Designing a minibinder against a Dictyostelium NADH dehydrogenase subunit

The target, from Dictyostelium NADH dehydrogenase [ubiquinone] 1 alpha subcomplex subunit 8, is: MESFTRAELVAQRDGVWAVCGEVFEAYEKCRMEKGSDPELCLRESTAVVGCSQKVMREIVKNCQKELNESVKCIEENNMRTIPCEEENKAFNECFDKLVAPKFL

The starting binder, 89 residues long, is: MTKEEYEKAFDEIFEKHFKELLKPGLTEEALDEAKEKIFDDLLSKFVGENDDAPNPIFEMIIIIKASFRLDDIEKEFLKRKKEEKEKKQ

In silico complex, binder last:
């Protein structure tokens, strides 16, 4: 799985959660109930990796410019998001138009 | 741990750092430091130092989930700074 910085995750958070939130929550529940042993939550972790990789790949393919502008703003503002509302709105609009229909 | 215990522990980490930051006269630098510590405390609590890879699965989920709550804190900080400015004089 390709790794992302905290700023990259924050910039994408609305879109990624909209598509993958249910599998994320299933993984959280499994981890909390069964612990960190990878064998106990393998099905759930596989679903998280699969969903997140597919969505993030489409984001980079279709909305990389908007993503990069949002990430740059967040990094320049010390992980604050409120100063970056315009950049994040532009990213979310791109996501809703070009990425979301492939999953939602 | 139950879902209720998880959510409570998650909230307690925010409370630990947030209420000290909302005192009058706090700076943006103090807010930024507290946000970084909240991320670090959440990861330490729930992911632990056993996860050496950048952005492991649970780390990714925790960062995304926490970022939604940190927006609320940032908005409240800005609201209070505005109110402090209007009341000073």
């Amino acid at each position: 799985m390709e790794s992302f910085t905290r700023a990259e995750l924050v910039a994408q958070r609305d879109g990624v959660w909209a598509v993958c939130g249910e599998v994320f929550e299933a993984y959280e529940k499994c981890r909390m109930e069964k612990g960190s042993d990878p064998e106990l939550c393998l099905r759930e972790s596989t679903a998280v990796v699969g969903c997140s990789q597919k969505v993030m790949r489409e984001i980079v393919k279709n909305c990389q410019k908007e993503l990069n502008e949002s990430v740059k703003c967040i990094e320049e503002n010390n992980m604050r998001t409120i100063p970056c509302e315009e950049e994040n709105k532009a990213f979310n609009e791109c996501f809703d138009k070009l990425v979301a229909p492939k999953f939602l | 741990m139950t879902k209720e215990e998880y959510e409570k522990a998650f909230d307690e980490i925010f409370e630990k750092h947030f209420k000290e930051l909302l005192k009058p006269g706090l700076t943006e630098e103090a807010l930024d430091e507290a946000k970084e510590k909240i991320f670090d405390d959440l990861l330490s609590k729930f992911v632990g130092e056993n996860d050496d890879a950048p952005n492991p699965i649970f780390e990714m989920i925790i960062i995304i989930k926490a970022s939604f709550r940190l927006d609320d804190i940032e908005k409240e900080f800005l609201k209070r700074k505005k109110e402090e400015k209007e009341k000073k004089q």

The site combines a helical face with a loop running from Asn78 to Pro83. On that face, the target's Leu9, Trp17, Phe24, Tyr27 and Met32 offer nonpolar surface amid the charges of Arg6, Arg13, Glu28 and Arg31. The binder lays its third helix across this face, and its second and third helices both meet the loop. Every structure and effect here is a model's prediction, with no binding measured.

Each mutant is built from and compared with the incumbent, the best design so far. Changes always refer to the binder.

What happens when I64N puts an amide in the third helix? Computed binding goes down. Asparagine still rests against the target's Arg13 and Trp17, but a polar group probably suits the arginine's hydrocarbon stem and the indole ring less well than isoleucine does.

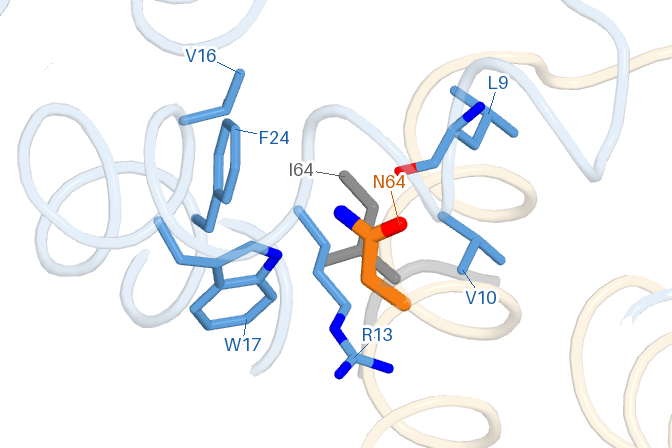
I64N is shown with the old side chain in gray, the new in orange, and target residues including Arg13 and Trp17 in blue. The close-ups each come from a single predicted structure, whose polar contacts are dashed; the discussion ignores those that don't recur across predictions.

How do M1L, E28M and I61V fare together? Computed binding holds about level, so the incumbent stays. Leu1 adds packing against the target's Met32, Met28 gives up a salt bridge to the target's Arg80, and the smaller Val61 no longer reaches the target's Tyr27 or Val48.

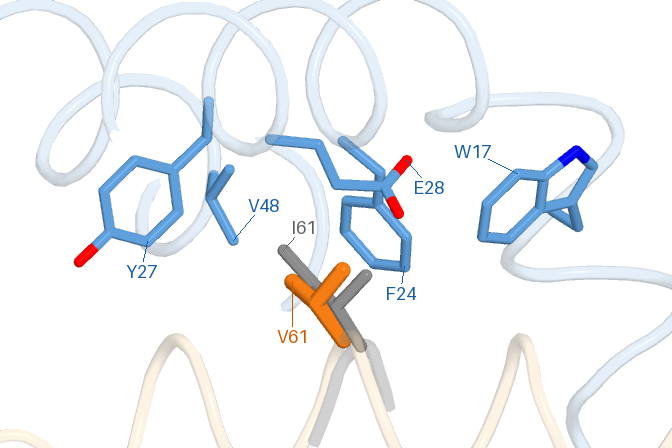
I61V is shown among the target's Phe24, Tyr27, Glu28 and Val48.

What does N55D do in a binder loop? Computed binding hardly moves. Asparagine had no stable partner, whereas aspartate hydrogen-bonds to the target's Tyr27 and pairs with its Arg31. The cost of stripping water from a charge may offset these gains.

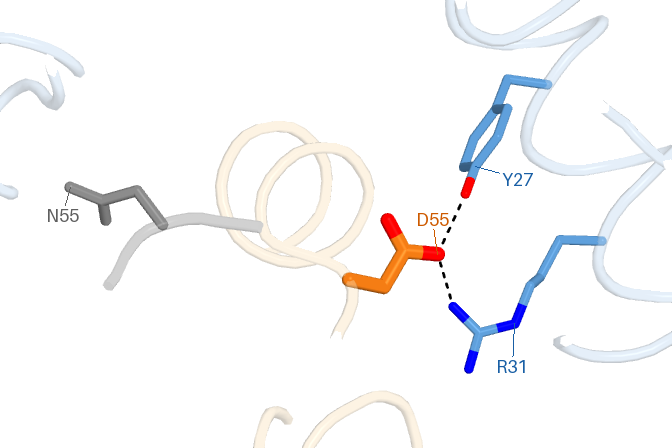
N55D appears by the target's Tyr27 and Arg31, with the old binder overlaid on the new pose.

And K3L, in the first helix? Computed binding is about the same. Neither lysine nor leucine keeps in contact with the target.

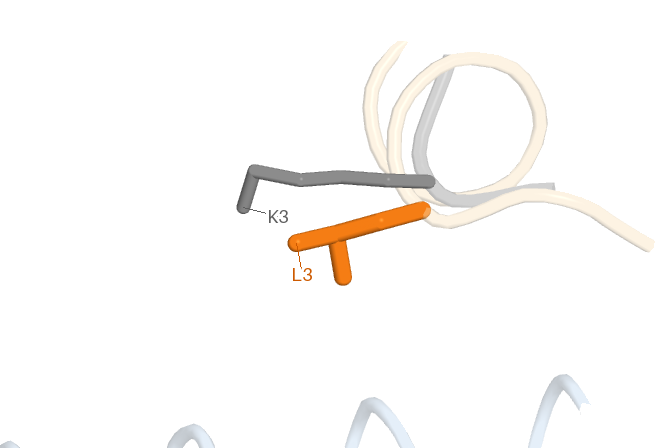
K3L is shown with no target residue near enough to draw.

What follows from combining V47W, D71E and E74F? Computed binding goes down. Trp47 gains a backbone hydrogen bond with the target's Arg31, and Glu71 retains aspartate's polar links. Phe74, however, cannot reproduce glutamate's hydrogen bonds to the target backbone at Thr81 and Ile82, a plausible cause that this mutant does not isolate.

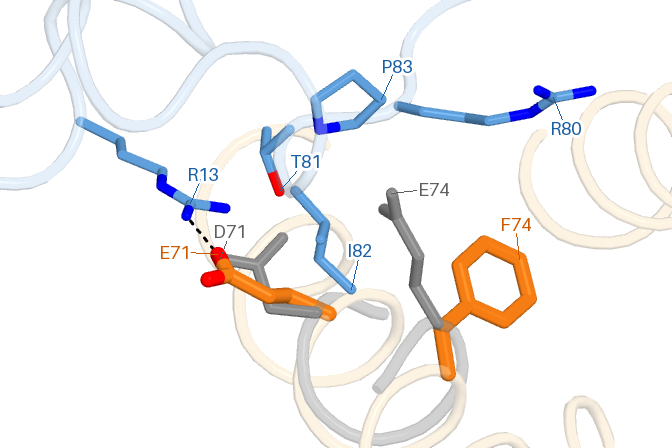
E74F and D71E are shown with the target's Arg13, Arg80, Thr81 and Ile82.

Where do Y6K, I57V and F58L take us? Computed binding stays roughly where it was. Lys6 replaces tyrosine's hydrogen bond to the target's Glu28 with a salt bridge, perhaps a fair exchange. Val57 loses the target's Ser45 and Val49, while Leu58 keeps phenylalanine's partners, the target's Tyr27 and Arg31.

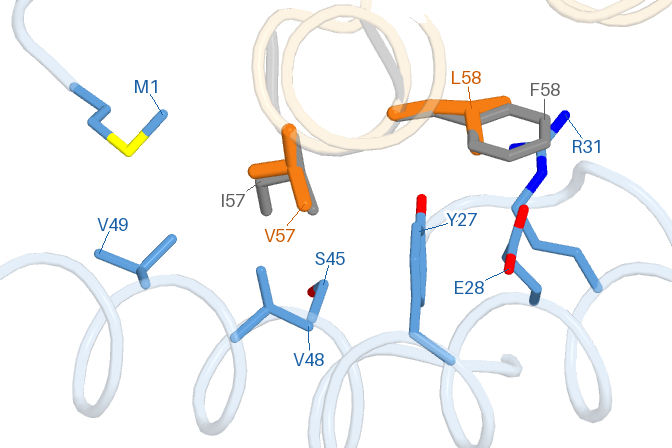
I57V and F58L appear with the target's Tyr27, Arg31, Ser45, Val48 and Val49.

What about Y6F with I63V and L78A? Down goes computed binding. Lacking a hydroxyl, Phe6 loses the hydrogen bond to the target's Glu28, and Ala78 falls short of the target's Ile82. Val63 keeps the same partners. Either loss could matter.

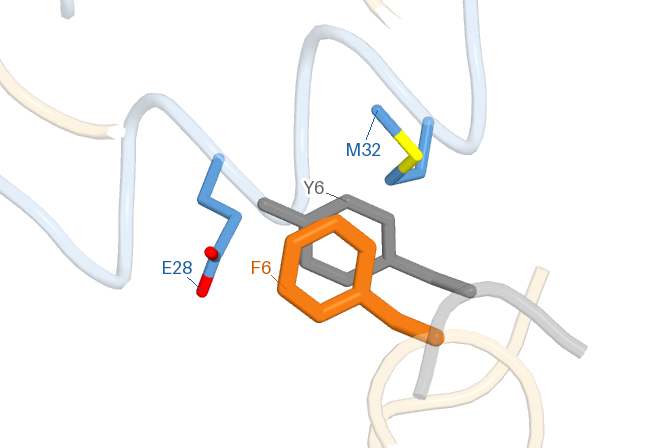
Y6F is shown beside the target's Glu28 and Met32.

How does the second helix take L43W? Computed binding shows little change. Tryptophan, like leucine, only grazes the target's Arg6, so its bulk appears to go unused.

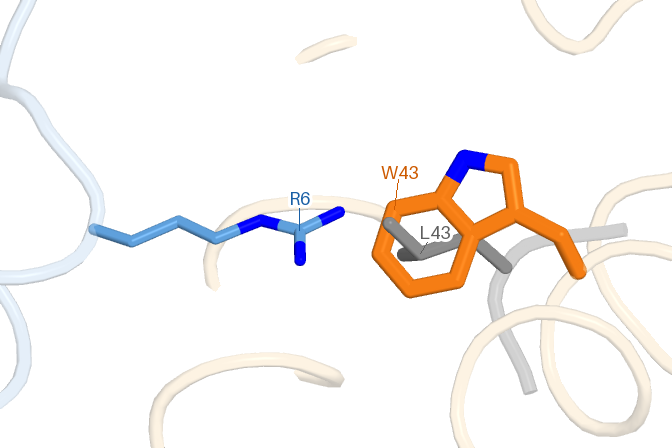
L43W is shown near the target's Arg6.

What do Y6F, P54Y and I64L do together? Computed binding goes down. Leu64 reaches further, to the target's Leu9 and Phe24, and position 54 remains out of contact. Phe6 again loses its bond to the target's Glu28, which makes it a suspect, though leucine's different shape could also contribute.

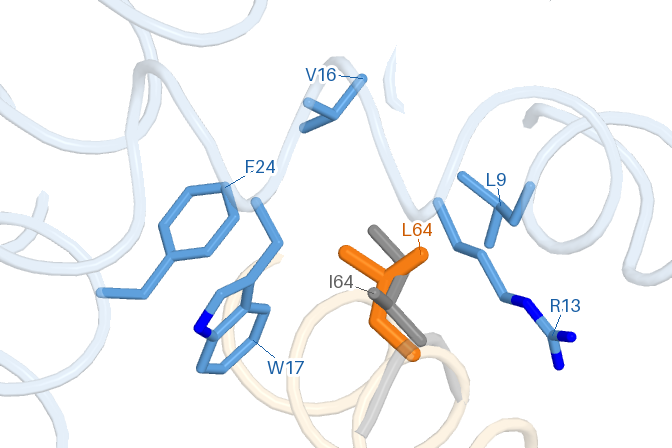
I64L appears among the target's Leu9, Arg13, Trp17 and Phe24.

What if D71G removes a side chain altogether? Computed binding is essentially unchanged. The salt bridge to the target's Arg13 and the hydrogen bond to its Thr81 vanish, as do the bonds from the binder's Ser67 to that arginine. The contacts do not explain this tolerance.

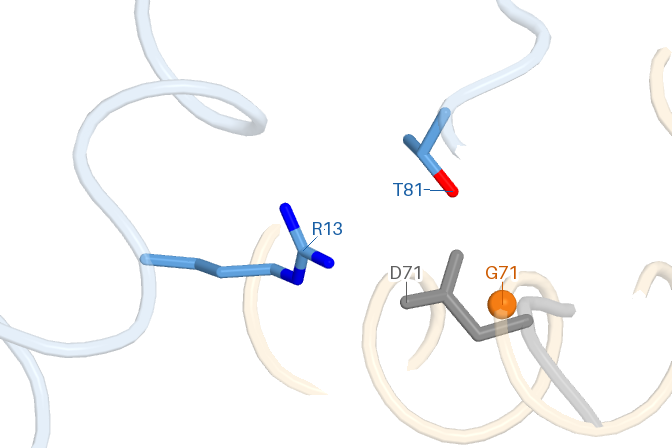
D71G is shown with the target's Arg13 and Thr81.

How does N55F compare with the incumbent? Computed binding comes out about even. Where asparagine had no lasting contact, the ring lies against the target's Met1, Phe4 and Val49. Once more, new contacts here bring no clear benefit.

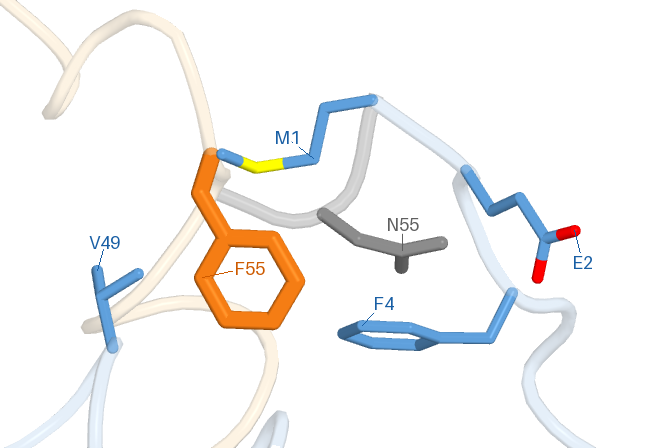
N55F appears by the target's Met1, Phe4 and Val49, with the old binder overlaid on the new pose.

What comes of shortening an acid with E28D? Computed binding holds steady. Aspartate preserves the packing and salt bridge with the target's Arg80 and adds a backbone hydrogen bond, apparently doing much the same job.

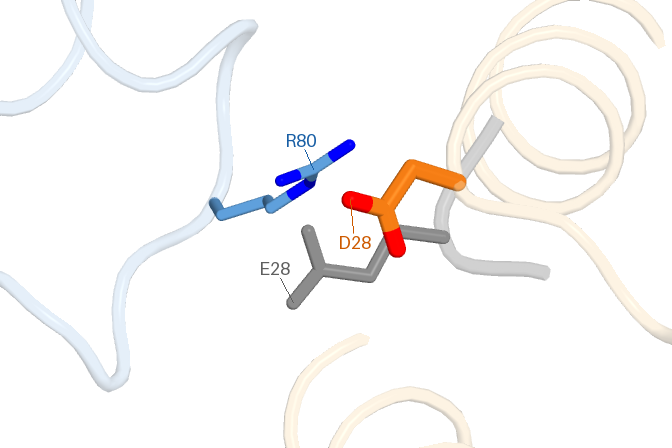
E28D is shown beside the target's Arg80.

And I64S, E74Y and K75W in combination? This time computed binding goes down. Ser64 trades nonpolar packing for a hydrogen bond to the target's Trp17. Both new rings lie against the target loop, but Tyr74 lacks glutamate's bonds to its backbone. Positions 64 and 74 are both plausible causes.

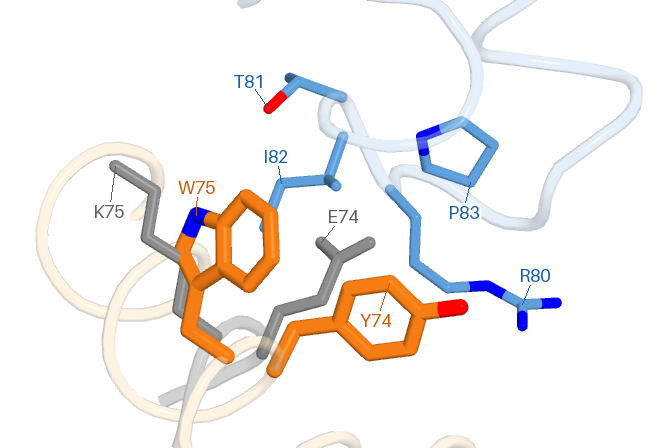
E74Y and K75W appear along the target's Arg80, Thr81, Ile82 and Pro83.

What happens when K3L, F58L and K79R enter the starting design, still our incumbent? Computed binding goes up, and all three are carried forward. Leu58 keeps the target's Tyr27 and Arg31 and adds its Met32. Leu3 now brushes the target's Glu33, while position 79 stays out of contact. The added packing may help, but K3L and F58L each appeared in a neutral mutant, so no single change earns the credit.

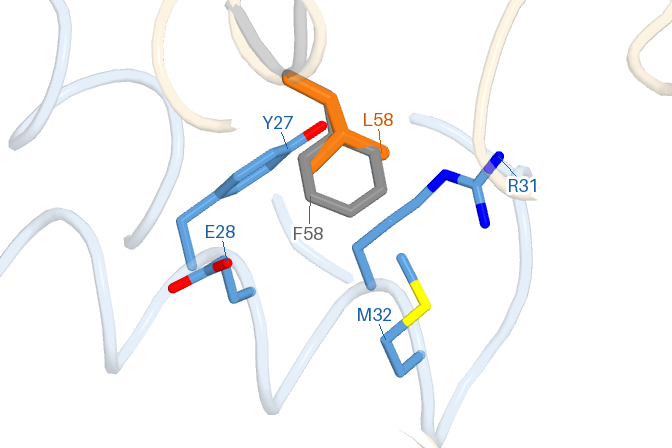
F58L is shown with the target's Tyr27, Glu28, Arg31 and Met32.

How does this new incumbent respond to the charge reversal K85E? Computed binding scarcely shifts, and Lys85 stays. Neither side chain engages the target from this end of the third helix.

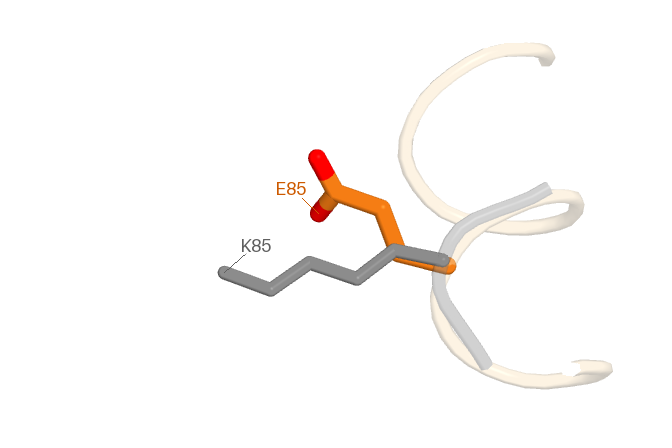
K85E is shown with no target residue within drawing range.

What does Y6Q do on its own? Computed binding goes down. Glutamine still touches the target's Met32 but loses both the hydrogen bond and the packing with its Glu28. The binder's Leu58 also slips off that methionine. Alongside the lysine and phenylalanine mutants, this suggests that a polar link to the target's Glu28 matters.

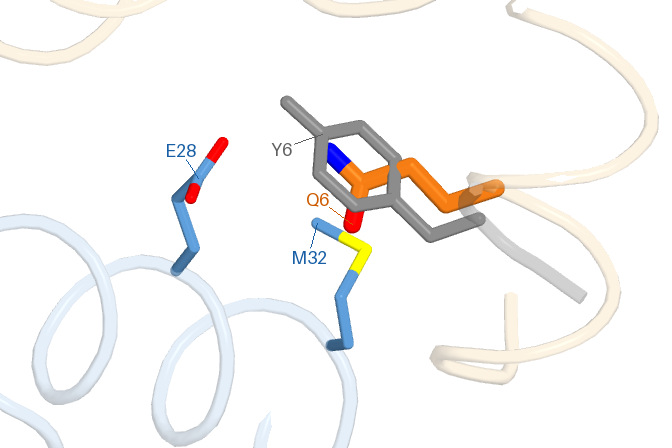
Y6Q appears beside the target's Glu28 and Met32.

What about K35Y, in the second helix? Computed binding goes up, and the change is kept. Lysine hydrogen-bonded to the backbone of the target's Met79, whereas tyrosine packs against that residue and the neighbouring Arg80. The binder's Phe39 now reaches the same methionine and its Glu74 forms a salt bridge with the arginine, although its Ile64 and Leu78 lose some packing. A broad ring probably covers these long side chains better.

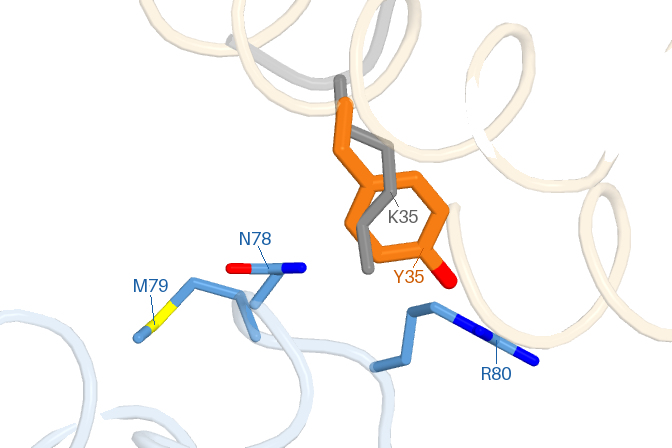
K35Y is shown with the target's Asn78, Met79 and Arg80.

The best design overall carries K3L, K35Y, F58L and K79R. Its computed binding is far above that of the start, and its interface is confidently predicted: MTLEEYEKAFDEIFEKHFKELLKPGLTEEALDEAYEKIFDDLLSKFVGENDDAPNPILEMIIIIKASFRLDDIEKEFLRRKKEEKEKKQ

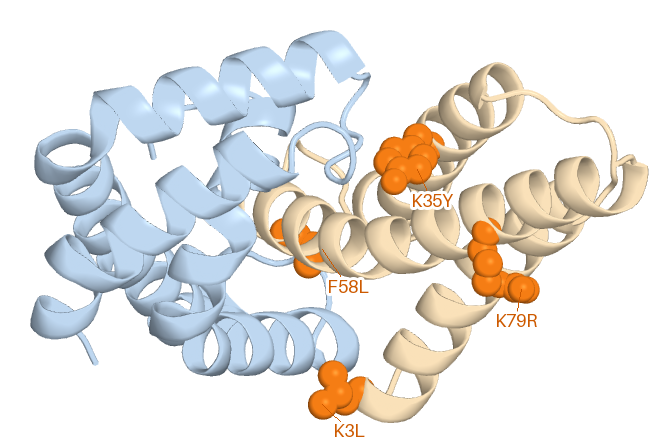
The final complex shows the target in pale blue, the binder in pale orange, and the side chains changed by K3L, K35Y, F58L and K79R as orange spheres.

What, then, does this target want? The predictions favor a nonpolar strip on the binder's third helix, with Ile57, Leu58, Met60, Ile61, Ile64 and Phe68 against the target's helical face. Mutants with valine at 57 or 61 hold level, whereas every mutant replacing Ile64 falls behind. At binder position 6, they favor a side chain that bonds to the target's Glu28 while touching its Met32, as tyrosine does. Against the target loop, they favor tyrosine at binder position 35 and, less certainly, glutamate at 74.

The predictions argue against small polar residues at binder position 64, losing the polar link at 6 and, on the evidence of combined changes only, aromatics at 74. Extra contacts at 55 and extra bulk at 43 bring no clear gain in computed binding.